# Minibinder design against a DUF3052 domain-containing protein

The binder covered a surface made of two neighbouring helices, rich in small and nonpolar residues, and the loops and strands beside them. The target was a DUF3052 domain-containing protein from the Terrabacteria group. All structures and effects here came from a structure prediction model, and real binding may differ.

Target sequence: MADAWKKLMLHKAKRPLALNVPGGDYEKLLGSLPEGSVVETEPTGENGAYDFVHLFVTSVAELEEKGPLALAAIQHDGVLWFSYPKKTSKIKTDINRDAGWKIVRAAGYEAVTQVAIDETWSALRFRPASAIPTLTRSFTND

Starting binder: QEEVEELLKEFESLFERFAKEIRRLRRRSRGRSGGAKEKIEKASELLHAAYQDYYGAVAARLKGSSSSKERKDLRKIKELVRKIRREIEELQQ

The two are predicted to dock like this:
């Protein structure tokens, strides 16, 4: 199995932030972290201070409540992930790959990549639309 | 305070209208000069910055933080709104 943190590009992050992590332990959720990684769990400093932000949500309501923390914290075209429950999980949700992202898209972002973290959680990467050479409606799993 | 809450609601509504108008202008600018496209993208970049400062203000309220950062973010947002409005108005004429 490929390490989850590689799929998330966490090894490239200088100041990563993980928000609302299931169980409260990001390393446990991912199985491991890159050597020397220190992942913060509460944002500090000015807007845009983090080059990697990963927020976990289970509903649109939770995304609207907590999304502002992630969107304020992420630097321009930093690595921005939102995780939501997979359809095959036991967790009820109104979010999927194509639905629920109004506040993220309103802020000028578009989804570019989806990866699976485990049997429960998907992660969807967003980038500023201006930073994407070609916009697409869907992703490839290459 | 309630005054800040009302202002944030007004910004959110205004940002949604700006986003819709920018999308409309992009569709209408297809095949037009590069000057119009540059102003549209500038408006989009300004709106992105405004959203970040807005979310910064919202996040500060969620944490129960001091009003100093909140006030700084609100001032930045007001200036960005003026710039966005100007870019959009120039494109509509």
């Amino acid at each position: 199995m490929a390490d989850a943190w590689k799929k998330l590009m966490l090894h490239k992050a200088k100041r990563p932030l993980a928000l609302n992590v299931p169980g409260g332990d990001y390393e446990k959720l991912l199985g491991s972290l890159p050597e020397g990684s220190v992942v913060e769990t509460e944002p500090t400093g000015e807007n845009g201070a983090y080059d990697f932000v990963h927020l976990f949500v289970t509903s649109v309501a939770e995304l609207e409540e907590k999304g502002p923390l992630a969107l304020a914290a992420i630097q321009h075209d930093g690595v921005l992930w939102f995780s939501y429950p997979k359809k095959t999980s036991k967790i009820k949700t109104d979010i999927n790959r194509d639905a629920g992202w109004k506040i993220v898209r309103a802020a000028g972002y578009e989804a570019v990549t989806q990866v699976a973290i485990d049997e429960t959680w998907s992660a969807l990467r967003f980038r500023p639309a201006s930073a994407i050479p070609t916009l697409t409606r869907s992703f490839t799993n290459d | 305070q309630e005054e800040v809450e009302e202002l944030l609601k007004e910004f959110e509504s205004l940002f949604e209208r700006f986003a819709k108008e920018i999308r409309r202008l992009r569709r209408r600018s297809r095949g037009r000069s590069g000057g119009a496209k540059e102003k549209i993208e500038k408006a989009s970049e300004l709106l992105h910055a405004a959203y970040q400062d807005y979310y910064g203000a919202v996040a500060a309220r969620l944490k129960g933080s001091s009003s100093s950062k909140e006030r700084k973010d609100l001032r930045k947002i007001k200036e960005l709104v003026r710039k966005i409005r100007r870019e959009i108005e120039e494109l509509q004429q």

The 93-residue binder laid its second helix across this surface, while its third helix reached a target loop. Each step made replacements in the best design so far, called the reference, and was compared with it.

Step 1. Q52Y + Y55F lowered predicted affinity sharply. In the binder's second helix, Gln52 had hydrogen-bonded to the target backbone at Leu71 and Ile74, and Tyr55 to the backbone at Ile103. The variant could not be placed reliably. A rigid tyrosine may have been unable to reproduce the glutamine's bonds, but the two replacements were not separated.

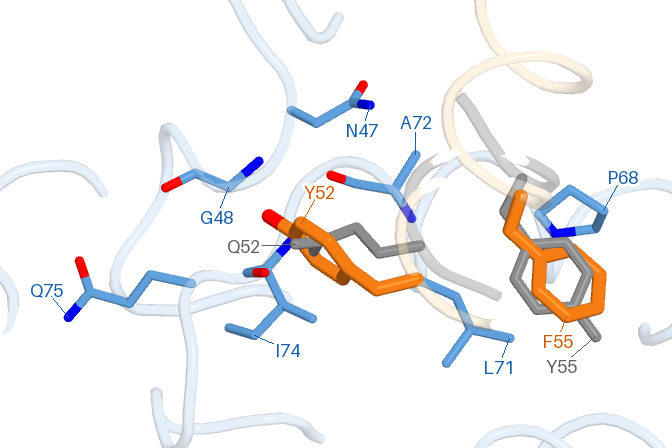
Q52Y + Y55F laid onto the earlier design's pose near target Asn47, Pro68, Leu71 and Ile74, with old side chains gray, new ones orange and target residues blue. Throughout, dashed lines are the polar contacts of just the one model drawn; some don't hold up in repeat predictions, and the text doesn't count them.

Step 2. K63L raised predicted affinity greatly and became the reference. Binder Lys63, in the second helix, had only grazed target Pro43, whereas leucine packed against both Pro43 and Leu69. A compact, uncharged side chain probably suited this nonpolar patch. Binder Lys69 also gained a hydrogen bond to the backbone of target Gly45.

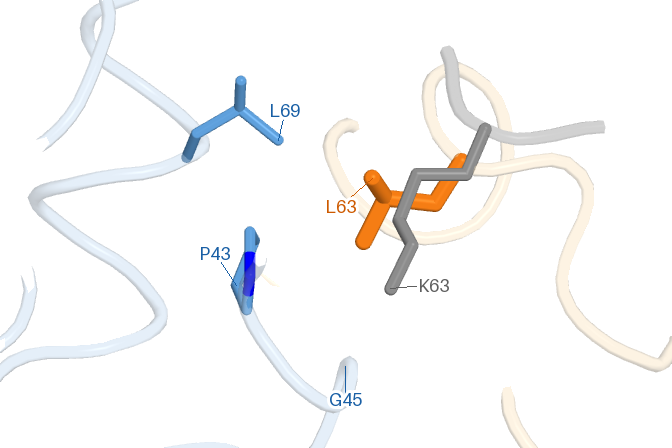
K63L beside target Pro43, Gly45 and Leu69.

Step 3. A59V + K69I was expected to hurt badly. Binder Ala59 had rested on target Leu69, and binder Lys69, in the third helix, had bonded to target Gly45 and Asn47. No dependable pose emerged. Valine may have crowded a tight spot, and isoleucine's side chain cannot form hydrogen bonds, so either could have been responsible.

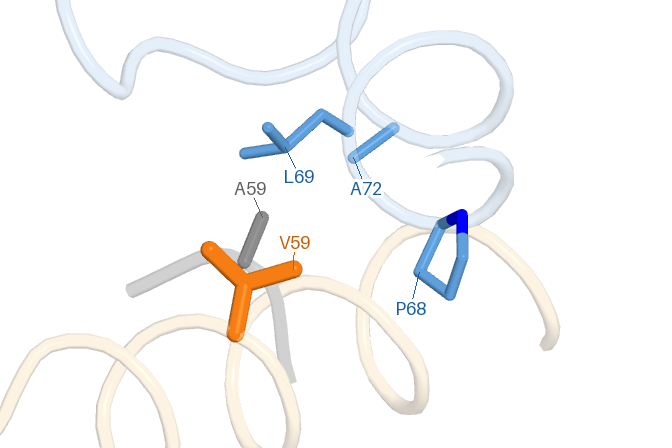
A59V beside target Pro68, Leu69 and Ala72.

Step 4. With H48Q + L63W, predicted affinity fell. Glutamine kept the bond from binder His48 to the backbone of target Ala107, but lost the ring's packing on Tyr109 and Pro128. Tryptophan retained target Leu69 without Pro43, and binder Leu62 came away from Leu69. Packing thus thinned at both ends of the interface.

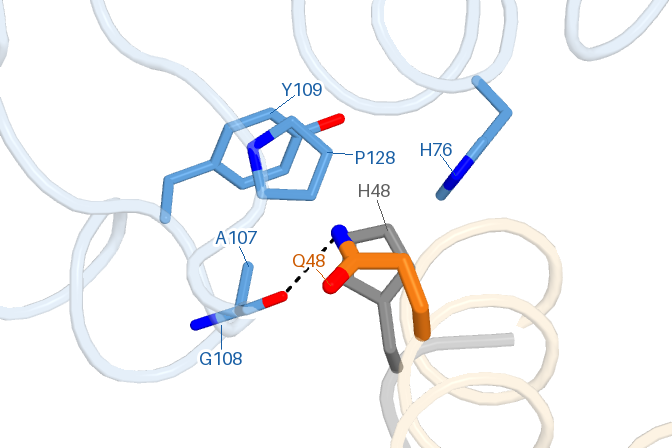
H48Q beside target Ala107, Tyr109 and Pro128.

Step 5. Y55K + A59R brought a steep fall in predicted affinity. Binder Tyr55 had packed among target Pro68, Leu71, Ile103 and Ala107, with Ala59 nearby on Leu69. The variant's placement was uncertain, plausibly because two long, charged side chains faced a nonpolar surface.

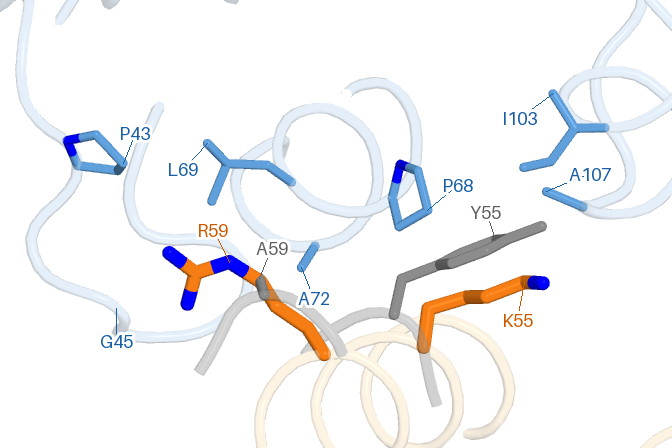
Y55K + A59R near target Pro68, Leu69, Ile103 and Ala107.

Step 6. L63F was expected to hurt. Like tryptophan, phenylalanine touched target Leu69 but lost Pro43, and binder Leu62 again lost its packing. A new contact between binder Lys69 and target Gly45 did not compensate. This suggested that shape mattered at position 63 as well as nonpolar character.

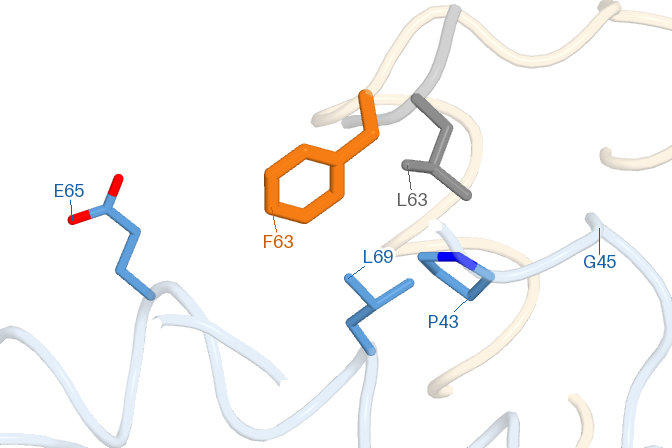
L63F beside target Pro43 and Leu69.

Step 7. H48N left predicted affinity about level, and the reference stayed. The binder's shorter asparagine only brushed the target around Ala107 and Pro128, giving up histidine's hydrogen bond and packing. Those contacts apparently contributed little.

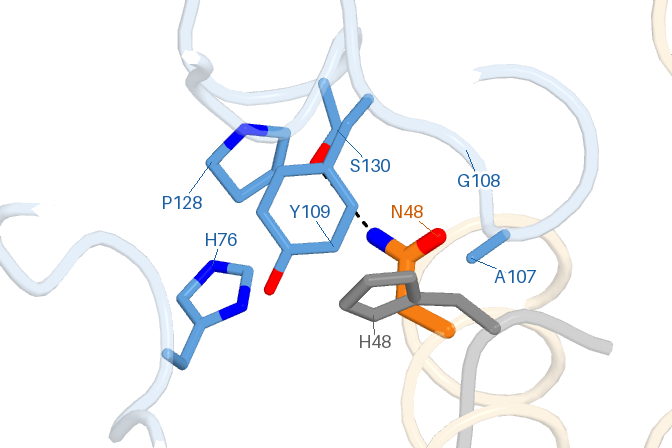
H48N near target Ala107, Tyr109 and Pro128.

Step 8. Predicted affinity barely moved with H48V, which was not kept. Valine packed on target Gly108 and Tyr109, and binder Glu41 reached target Ser130. The backbone bonds made by binder His48 and Tyr55 both disappeared, suggesting that neither was essential.

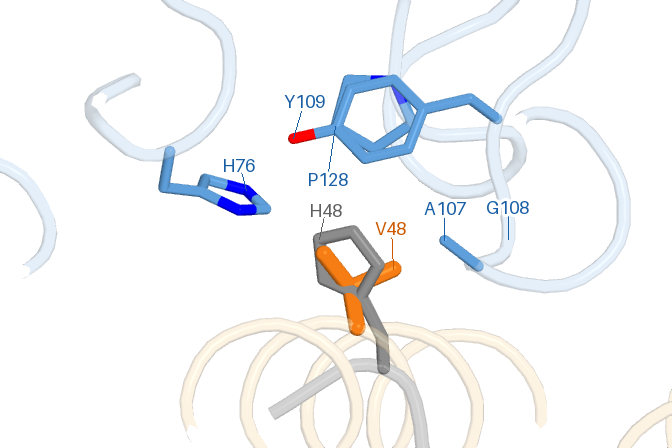
H48V beside target Gly108, Tyr109 and Pro128.

Step 9. E16H + K69R lowered predicted affinity. Position 16, in the binder's first helix, made no lasting target contact either way. Arginine kept the bond to target Gly45 but lost Asn47, as did binder Asp73. Looser contact with Asn47 was a plausible cause, although an indirect effect of E16H remained possible.

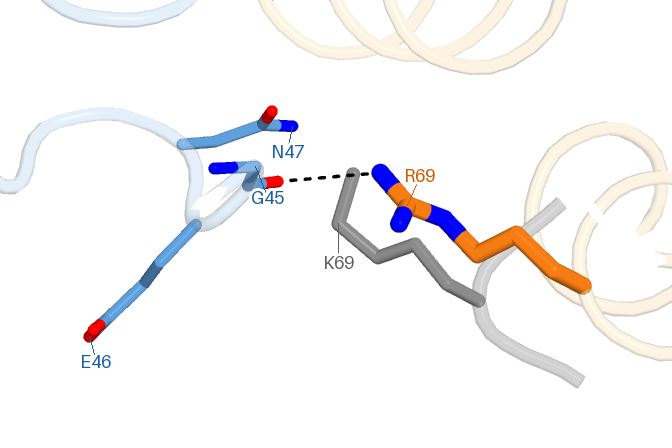
K69R beside target Gly45, Glu46 and Asn47.

Step 10. Predicted affinity fell with D73R. In the binder's third helix, arginine traded aspartate's bond to target Asn47 for one to the Gly45 backbone, and binder Lys69 lost its bonds to both. The two positive side chains may have competed for the same stretch of loop.

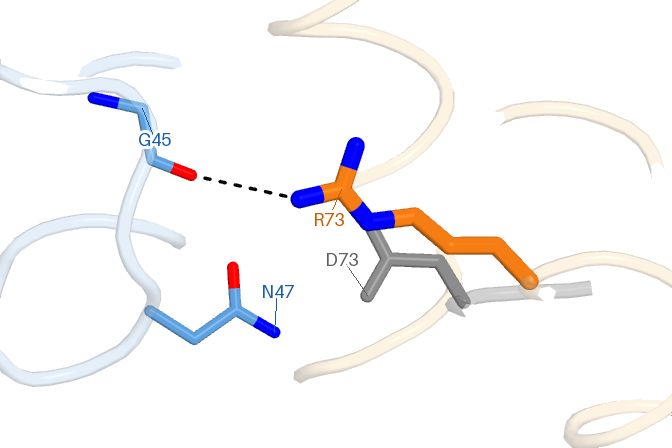
D73R beside target Gly45 and Asn47.

Step 11. Y51W + Y55F was expected to help, and both were carried forward. Binder Trp51 kept tyrosine's packing on target Ala106 and Ala107 and added a hydrogen bond to the Ala106 backbone. Phe55, lacking a hydroxyl, lost the bond to target Ile103 but kept the nonpolar contacts and added Ala72. Neither replacement was tested alone, although Y55F being tolerated here pointed to Q52Y as the likelier problem in step 1.

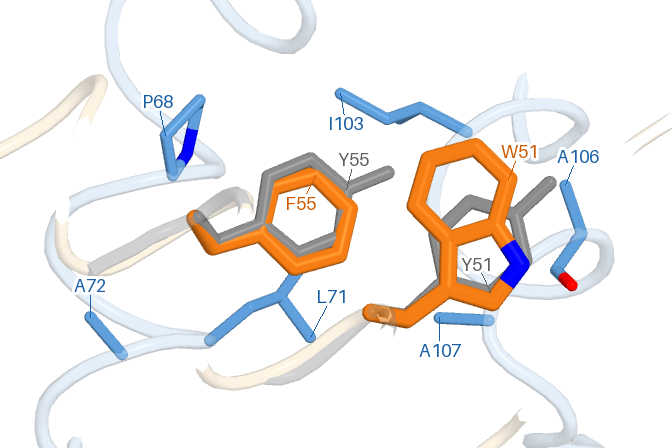
Y51W + Y55F among target Pro68, Leu71, Ala72, Ile103, Ala106 and Ala107.

Step 12. H48V + K69V made predicted affinity fall. Binder Val48 packed as in step 8, but Val69 had no stable target contact, and Asp73 lost its bond to target Asn47. Since H48V alone had been neutral on the previous reference, K69V probably caused the decline.

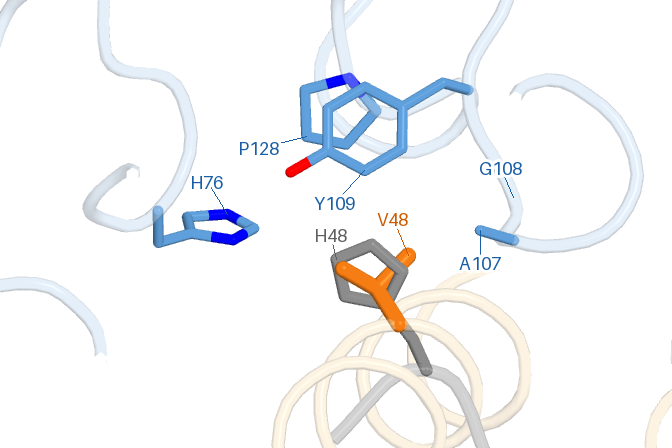
H48V beside target Gly108, Tyr109 and Pro128.

Step 13. L62M + K69E was expected to hurt severely. Methionine, in the binder's second helix, preserved leucine's packing on target Leu69. Glutamate lost both of lysine's bonds to the loop, and binder His48 lost contact with target Pro128. Repulsion from nearby target Glu46 may have contributed.

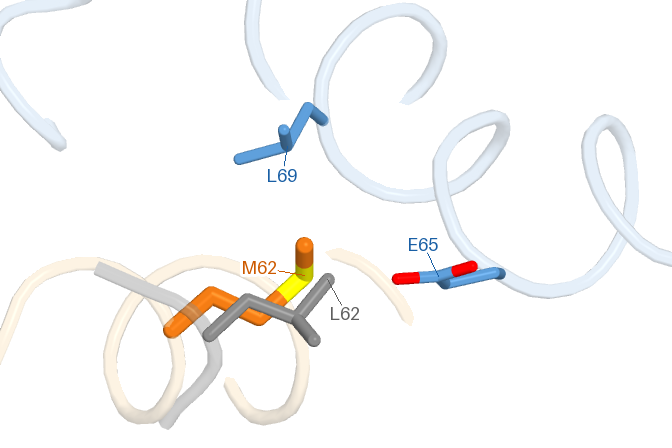
L62M beside target Glu65 and Leu69.

Step 14. For L62I + L63R, predicted affinity went down. Binder Ile62 packed on target Pro68 instead of Leu69, while Arg63 kept Leu69 but lost Pro43. Binder Lys69 also lost its bond to target Gly45. The pair thus undid contacts gained in step 2.

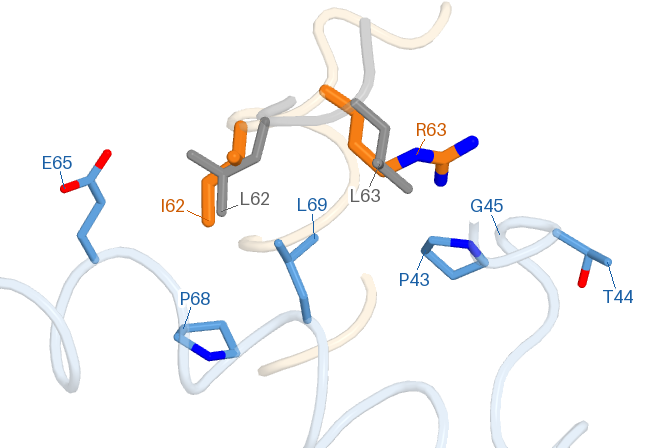
L62I + L63R near target Pro43, Gly45, Pro68 and Leu69.

Step 15. Predicted affinity rose with L62M + D73Y, which became the reference. Binder Met62 still packed on target Leu69. Tyr73 kept a hydrogen bond to target Asn47, packed against it, and bonded to the backbone of both Gly45 and Asn47. Binder Gln52 gained a backbone bond to Asn47, while Lys69 lost its loop bonds. Tyrosine seemed to take over lysine's role, although its effect was not isolated from L62M.

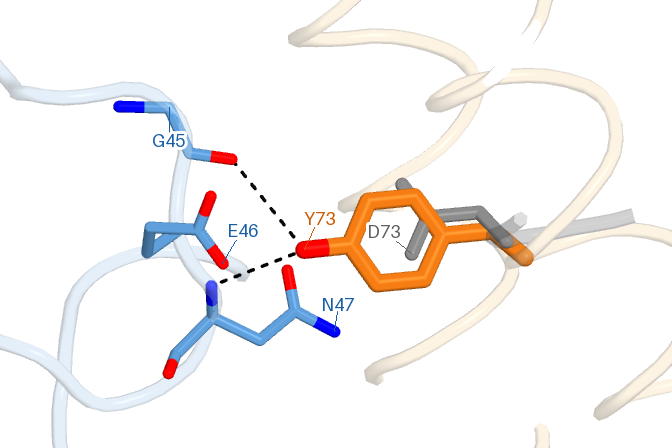
D73Y beside target Gly45, Glu46 and Asn47.

Step 16. E41K + D53N was expected to hurt. Binder position 41 had no consistent target contact before or after. Asp53, also in the second helix, had hydrogen-bonded to target Asn47, which asparagine scarcely reached. The charged carboxylate was probably the better acceptor, though the added positive charge at 41 could also have mattered.

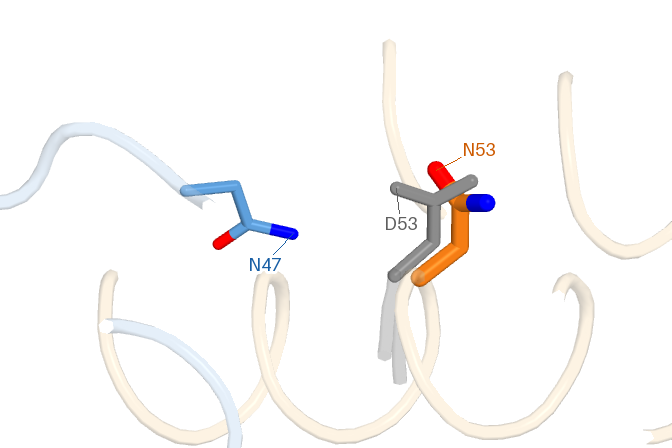
D53N beside target Asn47.

The best design came from step 15 and carried Y51W + Y55F + L62M + K63L + D73Y. Its interface was modelled with confidence, and its predicted affinity was far above that of the starting binder.

Final binder: QEEVEELLKEFESLFERFAKEIRRLRRRSRGRSGGAKEKIEKASELLHAAWQDYFGAVAARMLGSSSSKERKYLRKIKELVRKIRREIEELQQ

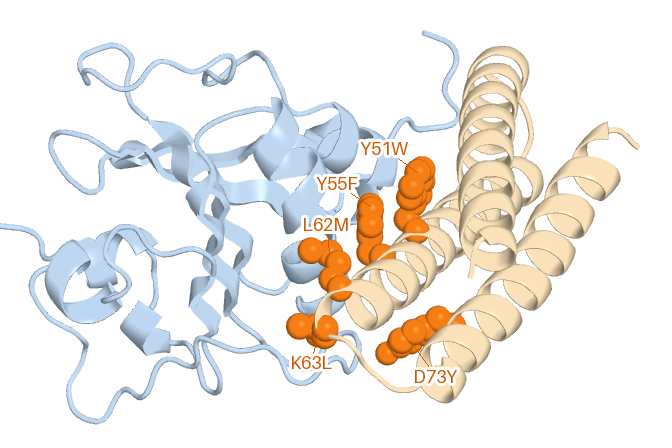
The final complex, with the target pale blue, the binder pale orange and side chains that differ from the start as orange spheres.

The predictions favored a nonpolar face on the binder's second helix: Trp51 over target Ala106 and Ala107, Phe55 between the target helices, and Val58, Ala59 and Met62 along target Pro68 and Leu69. Leucine at binder position 63, spanning target Pro43 and Leu69, gave the clearest single gain. They also favored hydrogen bonding around target Asn47 from binder Gln52, Asp53 and Tyr73, with Gln52 additionally reaching the target backbone at Leu71, Ala72 and Ile74. Binder position 48 tolerated histidine, asparagine or valine.

The predictions argued against aromatic or positively charged side chains at binder position 63, and against arginine at 73. On evidence from paired replacements only, they also disfavored tyrosine at 52, asparagine at 53, charge at 55, anything larger than alanine at 59, and replacing Lys69 while it still held the target loop.